The target was UPF0235 protein A2384_04735.

Target sequence: MFDSLIAELAEKGIVRFFVRARPGAQRTEATEKMDDESIKISVAAPPEGGKANAALIKFLAKEFTVPAANVKIVSGKTARMKLVQIRLLGL

Starting minibinder sequence: MITEEEFERRIDRLVEIGEEYENLDPSEKGKMSPATEKEMLELLAEIKEFVASMKDPAKRKKYALYYEAFQRIRREWAGGDEEADEAAFRALAA

Structure prediction before any mutation:
Amino acid sequence: MFDSLIAELAEKGIVRFFVRARPGAQRTEATEKMDDESIKISVAAPPEGGKANAALIKFLAKEFTVPAANVKIVSGKTARMKLVQIRLLGL
Amino acid sequence: MITEEEFERRIDRLVEIGEEYENLDPSEKGKMSPATEKEMLELLAEIKEFVASMKDPAKRKKYALYYEAFQRIRREWAGGDEEADEAAFRALAA
């Protein structure tokens, strides 16, 4: 589900995409790629206290094979629709 | 009409402004400076125009998400979303 984004990250060193987050799930997993290229991700964490955001960042760091510090939610930290930025090199 | 490279730089700038908003104390939301709001409105207008010219429906939908996300930030940071929308509508109607 992330193959095209991983390729873009490798080519350009940075990628941005929207995540439609669904907290409170049993497992953290990417469930659907939308026709607007946003990605629906269920998150095995409650929404409050930044727990869902932390779980999302950890999941994406693993999927993209980058340190967690290289994954940022740059917009929508308190929203269902989140803009994620991933860099190959640390920020 | 801006180039694709110039469009990406406008997106970068919107992301920077959005990060500034995300770092605000909740009590400071609704207090956007007129200069910042003017900059955001100009960036958003350029984004909207570029997106409208895109032929690829998936890219158009993708970058419409940017437009919607940063318009929400602008309205929340500027305060009085309904009042700002009415002013924008009146300007378009003139």

All structures and binding effects described here were computed by a model, not measured.

## Mutant 1: K61G and K62N

Together, K61G and K62N in helix 3 left predicted binding about unchanged, and the starting design remained the parent sequence. The binder's Lys61 had formed a salt bridge with target Asp35, and its Lys62 another with target Glu37. Gly61 only grazed target Asp36, while Asn62 hydrogen-bonded to that residue's backbone. Lysines suit this acidic stretch, but their salt bridges appeared dispensable, perhaps partly offset by the new bond.

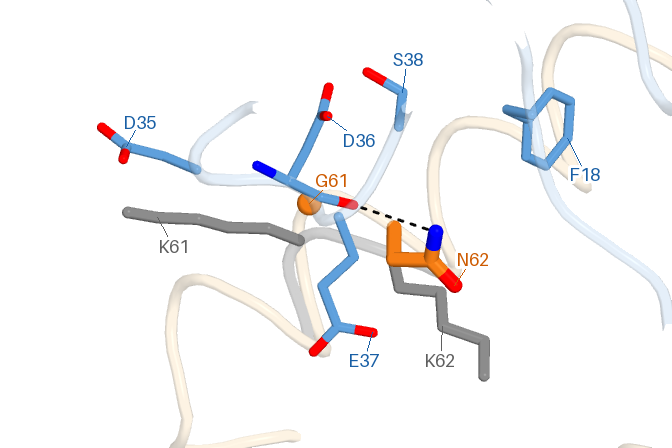
K61G and K62N near target Asp35, Asp36 and Glu37, with old side chains in gray, new ones in orange and target residues in blue. The close-ups each come from a single predicted structure, whose polar contacts are dashed; a bond that most other predictions lack is treated as absent in the text.

## Mutant 2: E19M

The helix 1 mutation E19M ranked about level with the parent sequence and was not kept. Methionine lay against target Val74, as glutamate had. That contact probably depended on the carbon portion of the side chain, which either residue can supply.

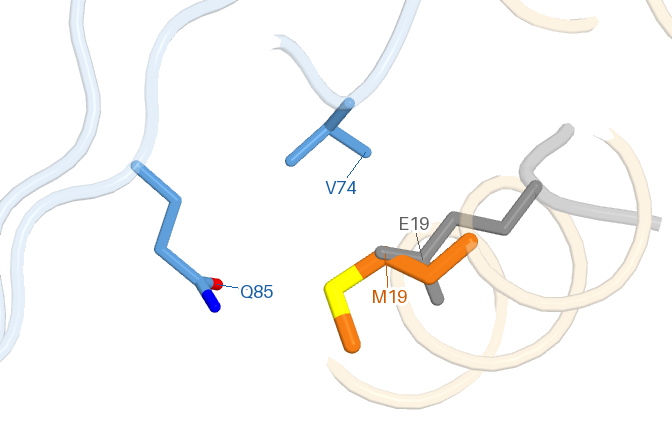
E19M beside target Val74 and Gln85.

## Mutant 3: L65F and Y66Q

Combining L65F and Y66Q in helix 3 was predicted to diminish binding greatly. Binder Leu65 had rested against target Phe18 and Asp36, and binder Tyr66 against target Phe18 and Leu83. The mutant could not be placed reliably, so its contacts were unknown. Phenylalanine may have crowded the site, or polar glutamine may have covered the hydrophobic patch poorly.

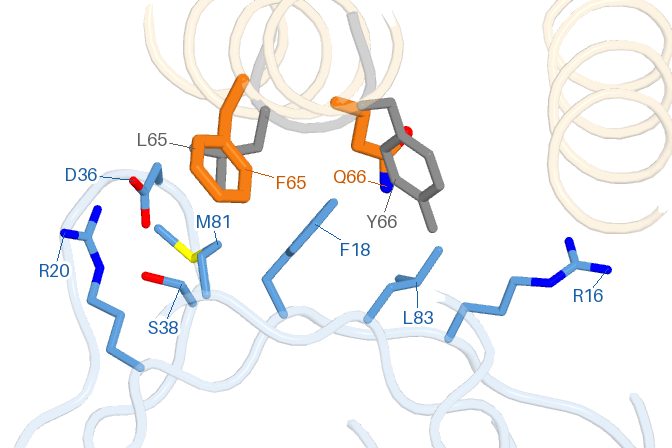
L65F and Y66Q laid onto the parent's pose, with target Phe18, Asp36 and Leu83.

## Mutant 4: F70V

The predicted effect of F70V in helix 3 was neutral, and the parent sequence stayed in place. Binder Phe70 had touched target Leu83, whereas the shorter valine made no lasting contact with the target. Although the ring sat at the interface, it seemed to offer little net benefit.

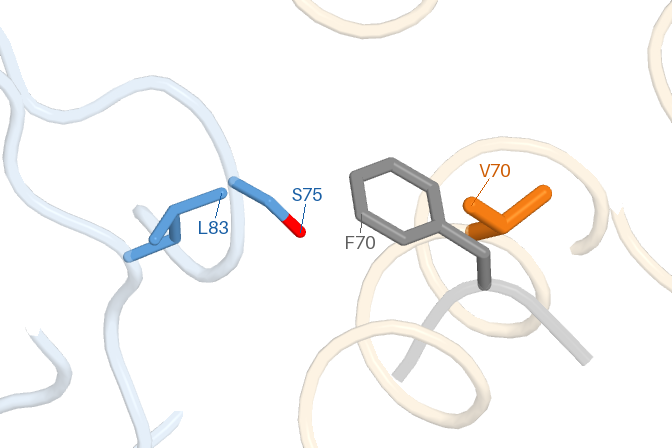
F70V with target Ser75 and Leu83.

## Mutant 5: D12A

With D12A in helix 1, predicted binding was essentially unchanged, and the mutation was not adopted. The salt bridge from binder Asp12 to target Arg16 gave way to a glancing contact from alanine. The charge pair may have gained little over leaving both groups in water.

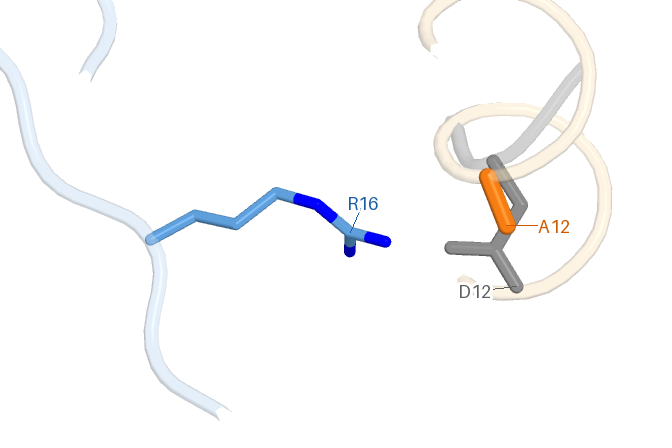
D12A next to target Arg16.

## Mutant 6: L65V and F70A

The helix 3 pair L65V and F70A ranked worse than the parent sequence. Binder Val65 still met target Phe18 but exchanged target Asp36 for Met81, and binder Ala70 lost the contact with target Leu83. Since losing that contact had been tolerated in F70V, the shorter, β-branched Val65 was the likelier cause, though it was not tested alone.

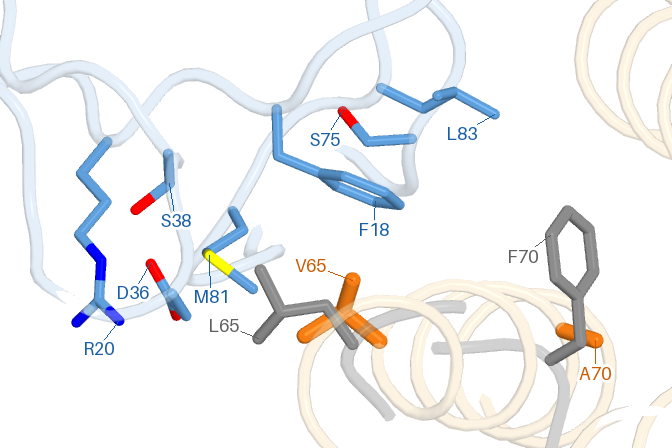
L65V and F70A with target Phe18, Asp36, Met81 and Leu83.

## Mutant 7: V15N and A58N

V15N in helix 1 and A58N in helix 3 had a strongly negative predicted effect. Binder Val15 had nestled against target Arg16 and Val74, while binder Ala58 had only brushed target Asp35. No trustworthy bound arrangement emerged for the mutant. A polar amide in place of valine's nonpolar packing was a plausible cause, but a share for A58N could not be excluded.

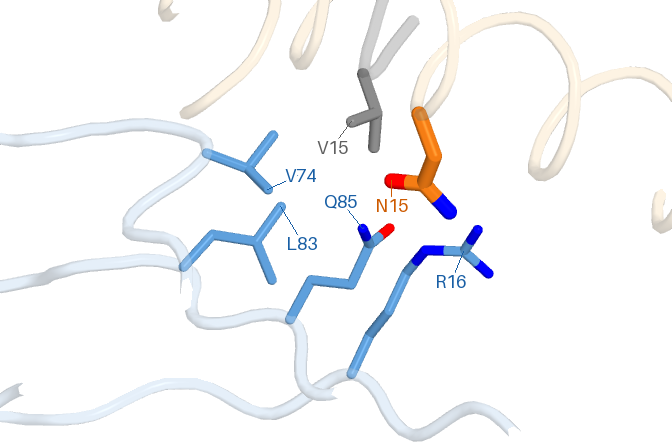
V15N among target Arg16, Val74, Leu83 and Gln85.

## Mutant 8: G18M and Y66V

The mutant carrying G18M in helix 1 and Y66V in helix 3 ranked far worse. Binder Gly18 had been just within reach of target Val74, and binder Tyr66 had covered target Phe18 and Leu83. With the mutant's placement uncertain, either of two explanations could apply: methionine may have lacked room, or valine may have been too small to replace the aromatic ring.

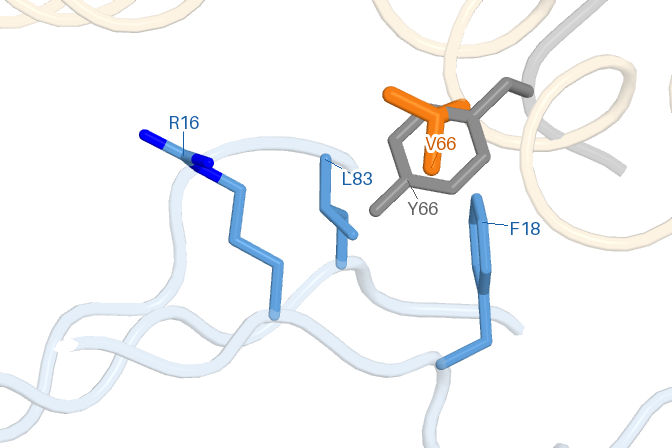
Y66V with target Arg16, Phe18 and Leu83.

## Mutant 9: E22D

E22D in helix 1 made no appreciable difference to predicted binding and was not carried forward. Binder Glu22 had hydrogen-bonded to the backbone of target Gly76. The shorter aspartate instead leaned on target Lys77 and formed a salt bridge with it, suggesting that this loop could accept an acidic partner in either arrangement.

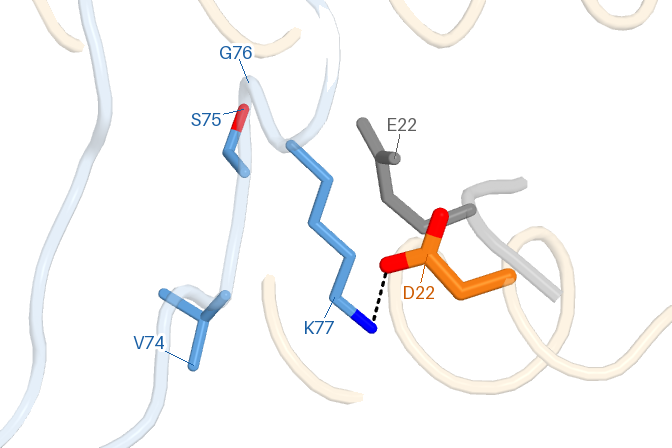
E22D beside target Ser75, Gly76 and Lys77.

## Mutant 10: Y66G

On its own, Y66G in helix 3 sharply reduced predicted binding. It removed the ring that had lain on target Phe18 and Leu83, and the binder no longer had a well-defined position. Lost hydrophobic packing was a likely reason, possibly compounded by glycine loosening the helix. The result also suggested that losing binder Tyr66 had contributed in mutants 3 and 8.

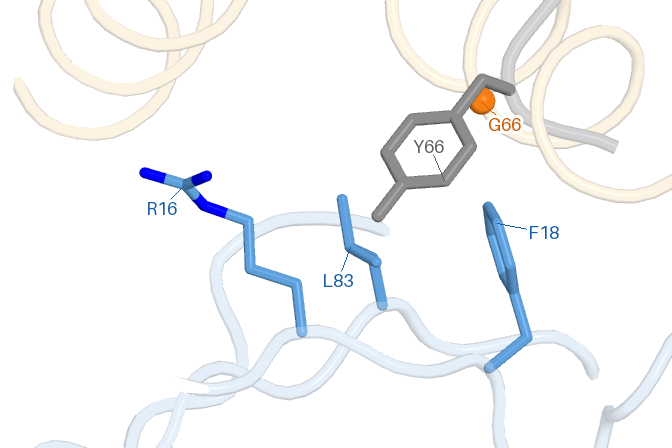
Y66G with target Arg16, Phe18 and Leu83.

## Mutant 11: R9A and F70G

R9A in helix 1 together with F70G in helix 3 was predicted to boost binding, and this mutant became the parent sequence. Binder position 9 had no persistent target contact as either arginine or alanine, and Gly70 gave up the contact with target Leu83. The contacts therefore did not explain the gain. Removing bulk may have let the helices settle differently, but neither mutation could be credited alone.

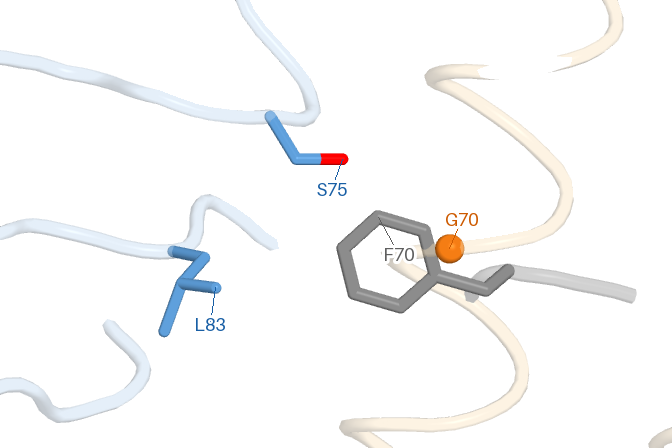
F70G with target Ser75 and Leu83.

## Mutant 12: L65Y and I73M

Adding L65Y and I73M to helix 3 reduced predicted binding relative to the new parent sequence. Binder Tyr65 kept leucine's contacts with target Phe18 and Met81 and hydrogen-bonded to target Arg20, but lost target Asp36. Binder Ile73 had pressed on target Ser75, whereas methionine only skimmed it and Val74.

Elsewhere, binder Glu19 lost a salt bridge with target Lys72, and binder Ala69 came away from target Phe18. The new side chains may have shifted the fit enough to outweigh the added hydrogen bond.

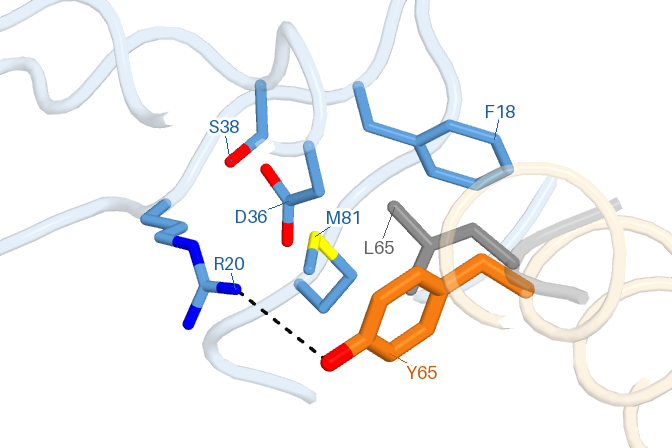
L65Y with target Phe18, Arg20, Asp36 and Met81.

## Mutant 13: M40L

M40L in helix 2 improved predicted binding and was carried into the parent sequence. Neither side chain engaged the target consistently, but contacts changed elsewhere. Binder Glu19 traded a hydrogen bond to target Gln85 for packing against Val74. Binder Glu22 gave up a salt bridge with target Lys77 to rest on Ser75 and bond to the Gly76 backbone, and the backbone of binder Ala69 lost its hydrogen bond to target Ser75. The benefit was probably indirect, with leucine adjusting how the binder's helices sat together.

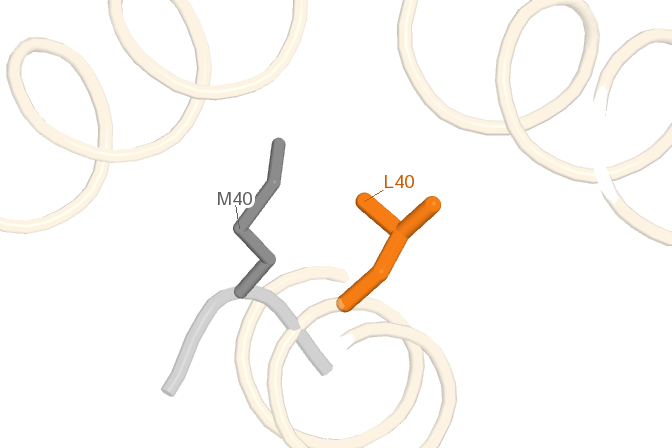
M40L in the binder, with no target residue near enough to draw.

## Mutant 14: V51T

V51T, also in helix 2, ranked worse and was dropped. Neither valine nor threonine held a contact with the target, so the interface offered no direct explanation. The two are similar in shape, and replacing a methyl with a hydroxyl may have disturbed nonpolar packing within the binder.

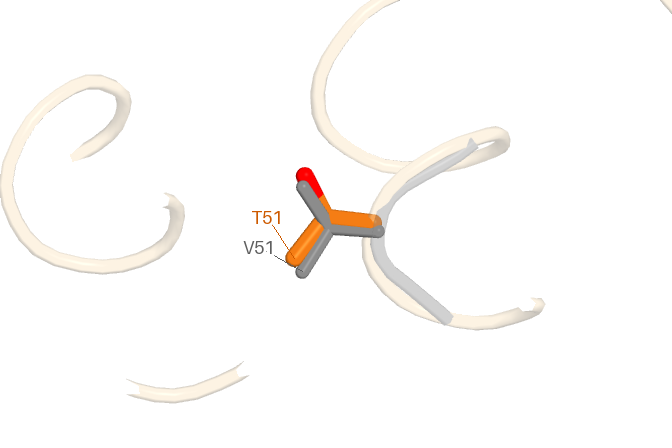
V51T in the binder, with no target residue in drawing range.

## Mutant 15: D12W and V15F

The helix 1 mutations D12W and V15F were predicted to diminish binding severely. Binder Asp12 had paired with target Arg16, and binder Val15 had fitted against target Arg16 and Val74. The model found no dependable placement for the mutant. Because D12A had been tolerated, the lost salt bridge seemed an unlikely explanation, and crowding by one or both large rings seemed more probable.

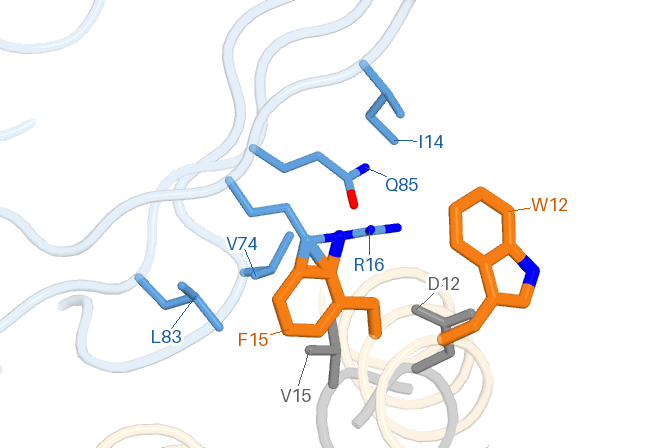
D12W and V15F with target Ile14, Arg16, Val74 and Leu83.

## Mutant 16: E19Y and R72K

For E19Y in helix 1 combined with R72K in helix 3, the predicted effect was negative, and neither was kept. Binder Tyr19 preserved the contact with target Val74. Binder Arg72 had hydrogen-bonded to target Ser75, but lysine made only a faint contact with target Ala79. Meanwhile, binder Glu22 gained a hydrogen bond to target Ser75 and lost its packing against Lys77. The cost could have come from losing arginine's bond or from accommodating tyrosine's ring.

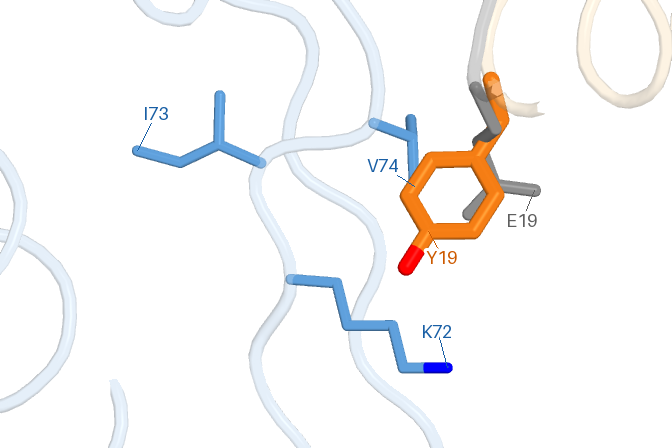
E19Y alongside target Lys72, Ile73 and Val74.

## Mutant 17: E68R

E68R in helix 3 ranked better than the parent sequence and was retained. Neither residue made a stable target contact, and binder Glu22 stopped packing against target Lys77, so the contacts did not account for the improvement. Reversing the charge may have helped at longer range, given the target's acidic Asp35 to Glu37 stretch, or altered interactions within the binder.

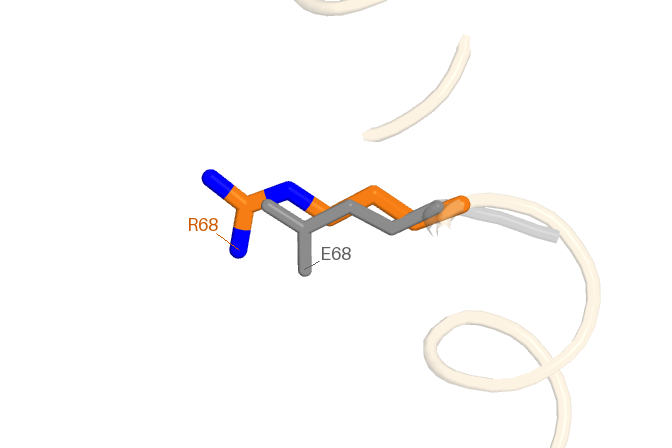
E68R in the binder, with no target residue close enough to show.

## The final design and what the predictions favored

The best design overall was mutant 17, which carried R9A, M40L, E68R and F70G. It ranked far better than the starting design, and its interface was predicted with confidence.

Final sequence: MITEEEFEARIDRLVEIGEEYENLDPSEKGKMSPATEKELLELLAEIKEFVASMKDPAKRKKYALYYRAGQRIRREWAGGDEEADEAAFRALAA

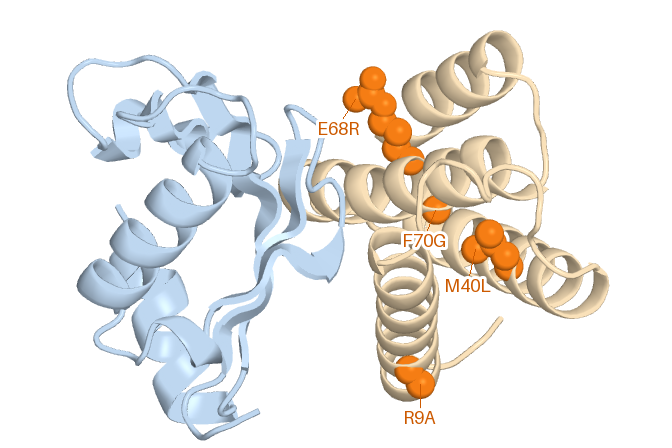
The whole final complex, with the target in pale blue, the binder in pale orange and side chains that differ from the start as orange spheres.

The predictions favored a hydrophobic center laid across the target's strands. Binder Tyr66 covered target Phe18 and Leu83, binder Leu65 met target Phe18, Asp36 and Met81, and binder Val15 sat against target Arg16, Val74 and Leu83. The best-supported choices were thus an aromatic ring at 66, leucine at 65 and a compact nonpolar side chain at 15. Every mutant that altered one of them ranked worse, although only Tyr66 was changed alone.

Around this center, the binder's Asp12, Glu19, Lys61 and Lys62 formed salt bridges with the target's Arg16, Lys72, Asp35 and Glu37, respectively, yet each had tolerated an uncharged replacement. Binder Glu22, Asn23 and Arg72 hydrogen-bonded to the target's Ser75 to Lys77 segment, which appeared to suit polar partners.

The predicted gains came from residues that ended up without lasting target contacts: Leu40, Arg68, and Ala9 together with Gly70. Overall, the predictions favored keeping these binder residues and the hydrophobic center, while avoiding a smaller residue at 66 or threonine at 51. On the weaker evidence of paired mutations, they also argued against resizing Leu65, making position 15 polar, placing large rings at 12 and 15, or combining Tyr19 with Lys72.